Engineer: The binder covers a mostly helical surface of the ANTAR domain-containing protein from Mycolicibacterium hodleri, where a hydrophobic patch adjoins a stretch of mixed charged and nonpolar side chains.

The target is: MAETPPHSNGMPHYSHDQVDAIVANRAAIEQAKGILMFVHAIDGVAAFHLLRSQSRTSRIKLRLLAEQFINDVSALTFDERLDLETACSHLLLTAHERVRRGPESYR

The starting minibinder, 71 residues long, is: MLERFINVVRRYEDLLNNPERMQEDVDEWIETGPEPYDDEVRRIRYRRMIEILRDIMELVGEIFRKYERAR

Folding the sequences together gives this model.
Amino acid sequence: MAETPPHSNGMPHYSHDQVDAIVANRAAIEQAKGILMFVHAIDGVAAFHLLRSQSRTSRIKLRLLAEQFINDVSALTFDERLDLETACSHLLLTAHERVRRGPESYR
Amino acid sequence: MLERFINVVRRYEDLLNNPERMQEDVDEWIETGPEPYDDEVRRIRYRRMIEILRDIMELVGEIFRKYERAR
Repeated sequence: MAETPPHSNGMPHYSHDQVDAIVANRAAIEQAKGILMFVHAIDGVAAFHLLRSQSRTSRIKLRLLAEQFINDVSALTFDERLDLETACSHLLLTAHERVRRGPESYR
Repeated sequence: MLERFINVVRRYEDLLNNPERMQEDVDEWIETGPEPYDDEVRRIRYRRMIEILRDIMELVGEIFRKYERAR
């Protein structure tokens, strides 16, 4: 349980490097939300809750889960039979297994 | 899928054209950051947000094109 970041313990102000890191962490989260919004025809709040729920259940940091999900969707084989909604739901539910069980390059 | 893609694009284009009117779907994770406390941090995040929004549109567009081409 991380109640405060190591770099901001009791100090709310951040350096430029810390801000860049925060933004980079959230870039993946926003990209994953965009995919979920598109694939499932849901709004951003609902998309975020899907990611956060999976992050909390699997105990994987939200950014890492989002990054894995984006990579997984990008690696899909798009053919005539692909059910994109079902595939993306399954990829989100199982992404934590790929973060914990192997490197990002694993297929 | 075309209508879903258009809706996503319109949402992010609206944010790009009116970035001072940030929407709730970005707000929750922004609210966990330092944005309210520092004007300099806010300016950096704003510029980076524009880049992120463009990347989202490109990513979703690629997914859409791959899906439609297979149909």

Analyst: The binder's first and third helices meet around target F38, while its second lies by target R26 and E30. All structures and outcomes here are computational predictions, and none has been measured.

Engineer: The first trial pairs K66E with Y67T in the third helix. What happens?

Analyst: Both original residues rest against target F78, and the tyrosine also reaches target L84. The variant is predicted to bind worse. It has no reliable modelled pose, so lost hydrophobic contact is only a plausible cause, and neither replacement can be singled out.

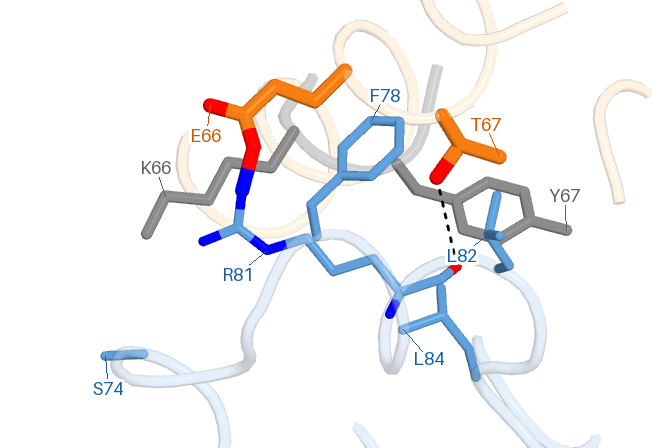
K66E and Y67T near target F78 and L84, with old side chains gray, new ones orange and target residues blue. Dashes in these pictures mark polar contacts in a single prediction; the discussion ignores those that don't recur across predictions.

Engineer: What about R4H with W29L?

Analyst: In the first helix, binder R4 touches target F38 and A41, hydrogen-bonds to the V39 backbone and forms a salt bridge with E85. In the second, binder W29 contacts and hydrogen-bonds to target R26 and E30. This is a poorer predicted binder than the start. Its placement is too uncertain to show which interactions suffer.

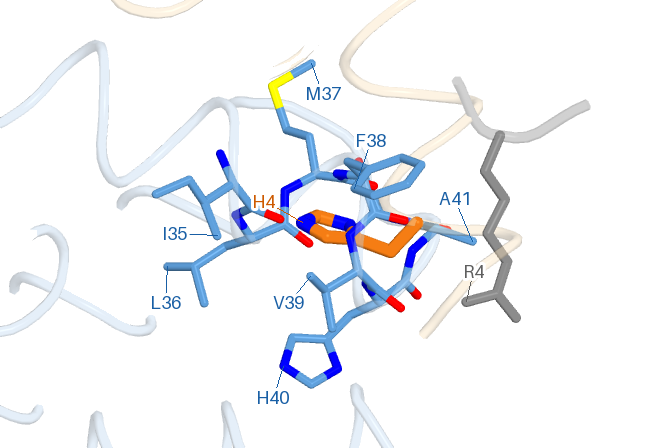
R4H beside target F38, V39 and A41.

Engineer: And I56V alone?

Analyst: Binder I56, midway along the third helix, sits against target E30 and Q31. The variant is predicted to bind far better and becomes the best design so far. Valine keeps both neighbours, while binder E35 gains a backbone hydrogen bond to target Y14 and binder D25 loses one to target K33. A smaller side chain may let the helix settle more comfortably, though the contacts hardly explain so large a gain.

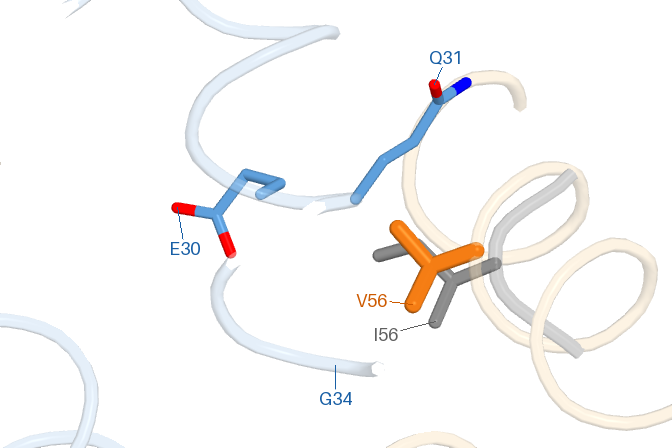
I56V beside target E30, Q31 and G34.

Engineer: How does adding D25Y and Y37V fare?

Analyst: Neither binder D25, in the second helix, nor Y37, in the following loop, now holds a steady contact. The pair gives a far better predicted binder and is carried forward. The new tyrosine lies against target E30 and hydrogen-bonds to it and K33, while the valine finds no lasting partner. Nearby contacts rearrange, and binder R48 loses its salt bridge to target D20. Replacing an acid near target E30 with a longer hydrogen-bonding group probably helps, but that replacement is not tested alone.

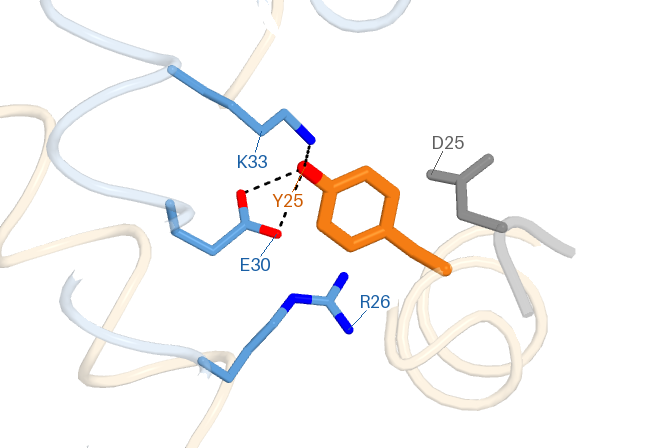
D25Y beside target R26, E30 and K33.

Engineer: What do W29Y and I30L do in the second helix?

Analyst: Binder W29 now meets target I22 and R26, and binder I30 meets target R26 and F48. Predicted binding is about the same, so neither is kept. The tyrosine only grazes target V45 and F48, and the leucine brushes R26, suggesting that the original packing is dispensable.

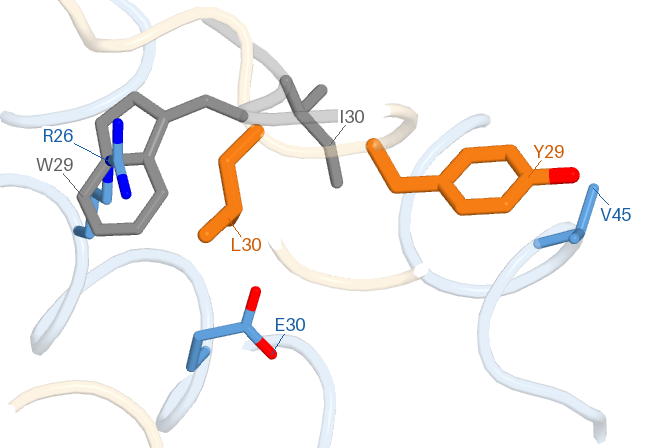
W29Y and I30L near target R26, E30 and V45.

Engineer: And R4L together with W29E?

Analyst: Binder R4 still engages target F38, V39, A41 and E85, and the tryptophan covers target I22 and R26. The result is a comparable predicted binder, and is set aside. Leucine preserves the packing but not the hydrogen bond or salt bridge, and glutamate has no stable contact. The arginine's polar links appear optional here.

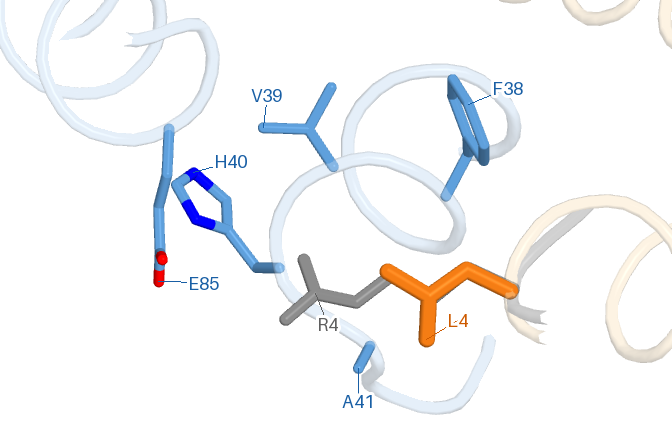
R4L beside target F38, A41 and E85.

Engineer: What comes of G33L with R45L?

Analyst: Binder G33, in the loop, has no regular partner, and R45, in the third helix, just skims target I22. This variant is predicted to bind better, making it the best design so far. Binder L33 rests on target I22, while L45 lightly touches target V19, I22 and V23. Binder V37 reaches target Y14, and the salt bridge to target D20 returns. Leucines plausibly suit this nonpolar patch, though their contributions cannot be separated.

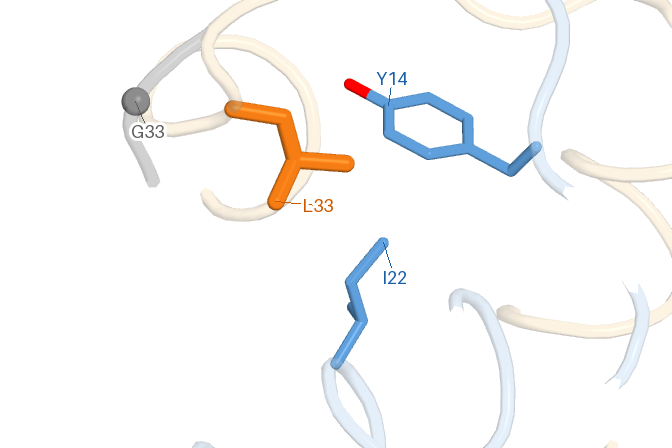
G33L beside target Y14 and I22.

Engineer: What if that loop position takes a ring, with L33F?

Analyst: The leucine's partner is target I22. Predicted binding holds level, and leucine stays. Phenylalanine touches target Y14 as well as I22, so extra coverage seems to bring no clear benefit.

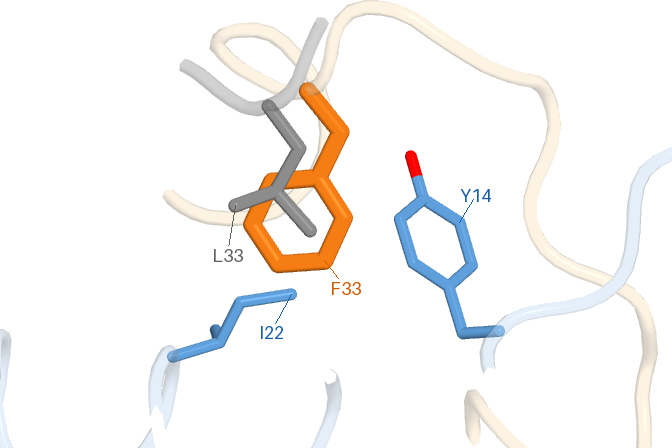
L33F beside target Y14 and I22.

Engineer: How about R4K and E35N?

Analyst: Binder R4 has its usual partners, and E35, in the loop, lies against target Y14 with a backbone hydrogen bond. The variant is predicted to bind about as well and is not adopted. Lysine reproduces the arginine's interactions, and asparagine keeps the glutamate's while adding target H13, which may be why little changes.

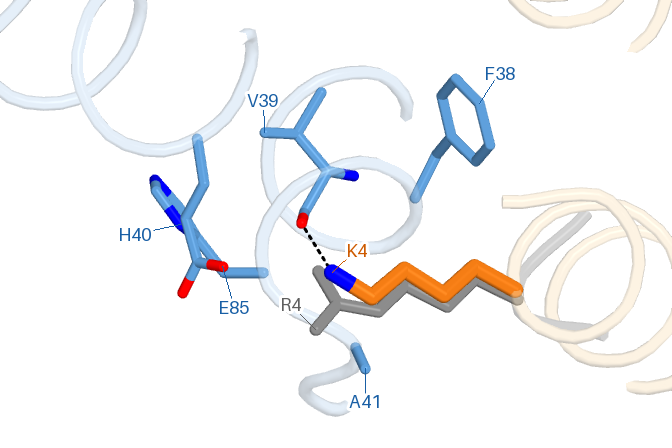
R4K beside target F38, V39 and E85.

Engineer: And L33P with E35K, both in the loop?

Analyst: The leucine contacts target I22, and the glutamate target Y14. The pair makes a poorer predicted binder and is dropped. Neither new residue holds on to the target. Proline may restrict the loop's shape, or the reversed charge may shift it, and this trial cannot tell which.

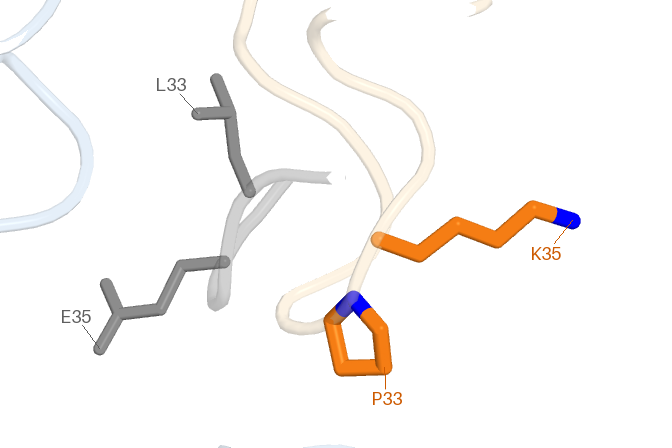
L33P and E35K in the binder.

Engineer: What does W29F with K66R give?

Analyst: Binder W29 now spans target I22, V23 and R26, and binder K66 leans on target F78. Predicted binding is essentially unchanged, so the best design so far stands. Phenylalanine gives up target V23, while arginine keeps F78 and hydrogen-bonds to the backbone of target S74 and L76. These effects may be small or may cancel.

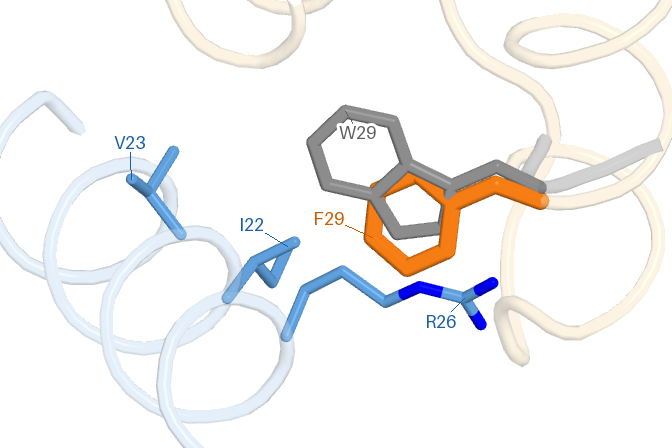
W29F beside target I22, V23 and R26.

Engineer: And E35Q by itself?

Analyst: The glutamate has its packing and backbone hydrogen bond with target Y14. Glutamine yields a similar predicted binder and is not retained. Both interactions survive, so the negative charge seems unnecessary.

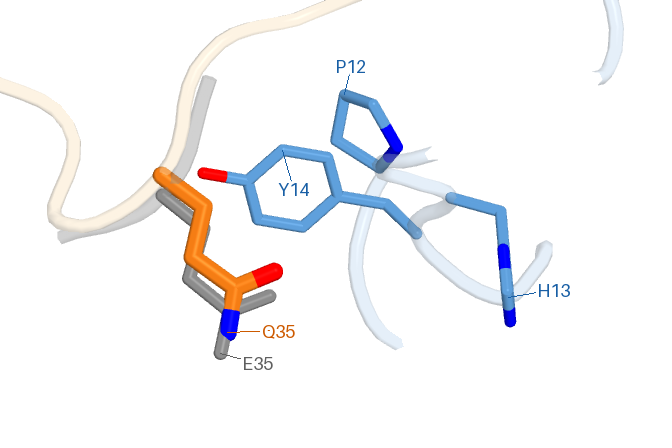
E35Q beside target P12, H13 and Y14.

Engineer: What about F5V with E35D?

Analyst: Binder F5, in the first helix, touches target F38, and binder E35 adjoins target Y14. The variant is predicted to bind much as before, and neither replacement is taken up. Both smaller residues maintain those contacts, suggesting that side-chain size is not critical at either position.

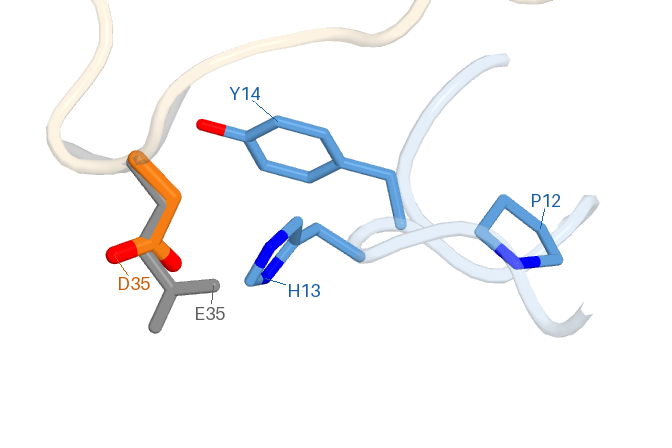
E35D beside target P12, H13 and Y14.

Engineer: How does K66R do alongside R11Q?

Analyst: Binder R11, in the first helix, lies against target D43, and the lysine against target F78. There is no appreciable change in predicted binding, so both originals remain. Glutamine meets target M37 instead, and the new arginine again bonds to the backbone of target S74 and L76. Such bonds may add little because they replace bonds to water.

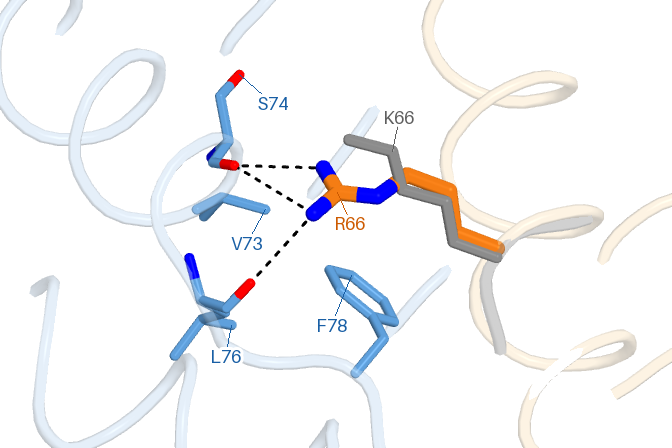
K66R beside target S74, L76 and F78.

Engineer: And R48F with Y67I, in the third helix?

Analyst: Binder R48 pairs with target D20 and touches V23, while binder Y67 covers target F78 and L84. This is an equivalent predicted binder and is not carried on. Phenylalanine retains target V23 without the salt bridge, and isoleucine keeps the tyrosine's partners and adds target F38. Nonpolar bulk may be enough at both positions, although a gain could mask a loss.

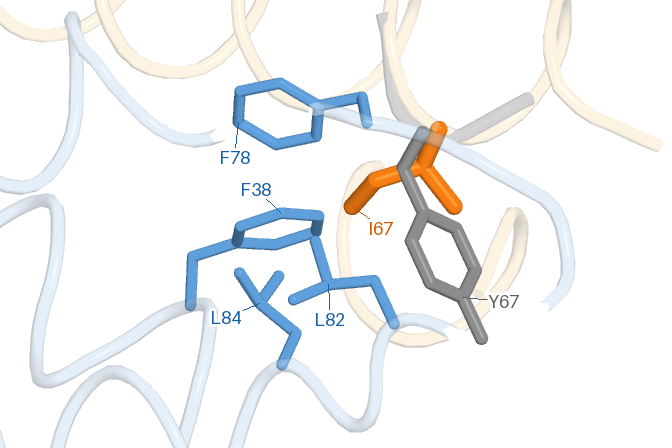
Y67I beside target F38, F78 and L84.

Engineer: What does W29L do on its own?

Analyst: The tryptophan lies across target I22, V23 and R26. With leucine the design is predicted to bind about equally well, and tryptophan stays. Leucine still reaches target I22 and R26, so a large ring appears unnecessary.

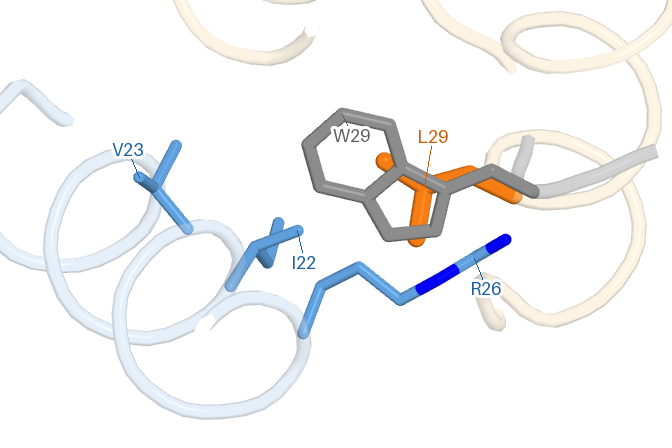
W29L beside target I22, V23 and R26.

Engineer: And R4H alone?

Analyst: The arginine contacts target F38, A41, the V39 backbone and E85. Predicted binding again stays level, and arginine is retained. Histidine loses the salt bridge but keeps the rest, adding a hydrogen bond to the target's F38 backbone. R4H and W29L are thus each tolerated here, so their poorer showing together may reflect either the combination or the starting design around them.

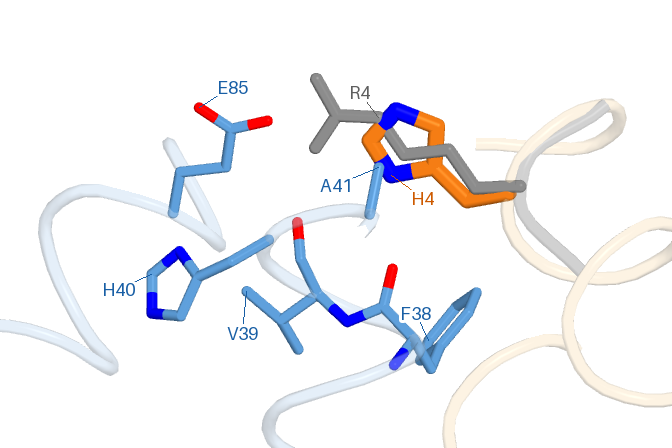
R4H beside target F38, V39, A41 and E85.

Engineer: Which design is best overall?

Analyst: The one carrying I56V, D25Y, Y37V, G33L and R45L. It is predicted to bind far better than the start, with a confidently modelled interface.

Its sequence is: MLERFINVVRRYEDLLNNPERMQEYVDEWIETLPEPVDDEVRRILYRRMIEILRDVMELVGEIFRKYERAR

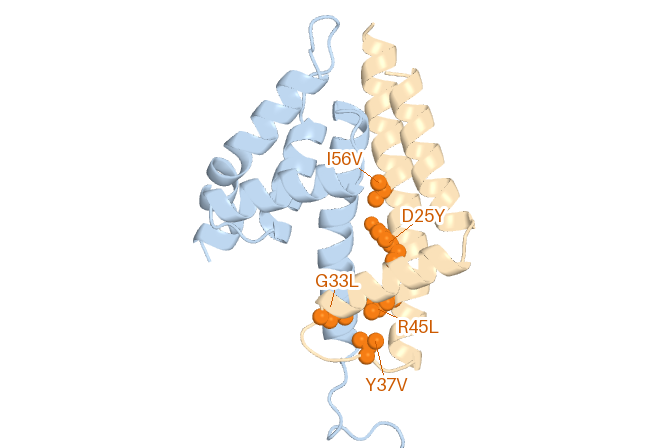
The final complex, with the target pale blue, the binder pale orange and side chains that differ from the start as orange spheres.

Engineer: So what does this target want from a binder?

Analyst: The predictions favor hydrophobic cover over target I35, F38 and F78, supplied by binder positions including 5, 8, 59, 60, 63, 64 and 67. Beside target E30, they favor valine over isoleucine at binder position 56, the only gain traced to a single replacement. They also favor a hydrogen-bonding tyrosine at 25, accompanied by valine at 37, and leucines at 33 and 45 facing target I22.

Binder position 33 also accepts phenylalanine, and 35 accepts acids or amides that preserve the backbone bond to target Y14. Positions 4 and 29 tolerate varied side chains in the improved designs. The combinations to avoid are L33P with E35K, K66E with Y67T and, at least in the starting design, R4H with W29L.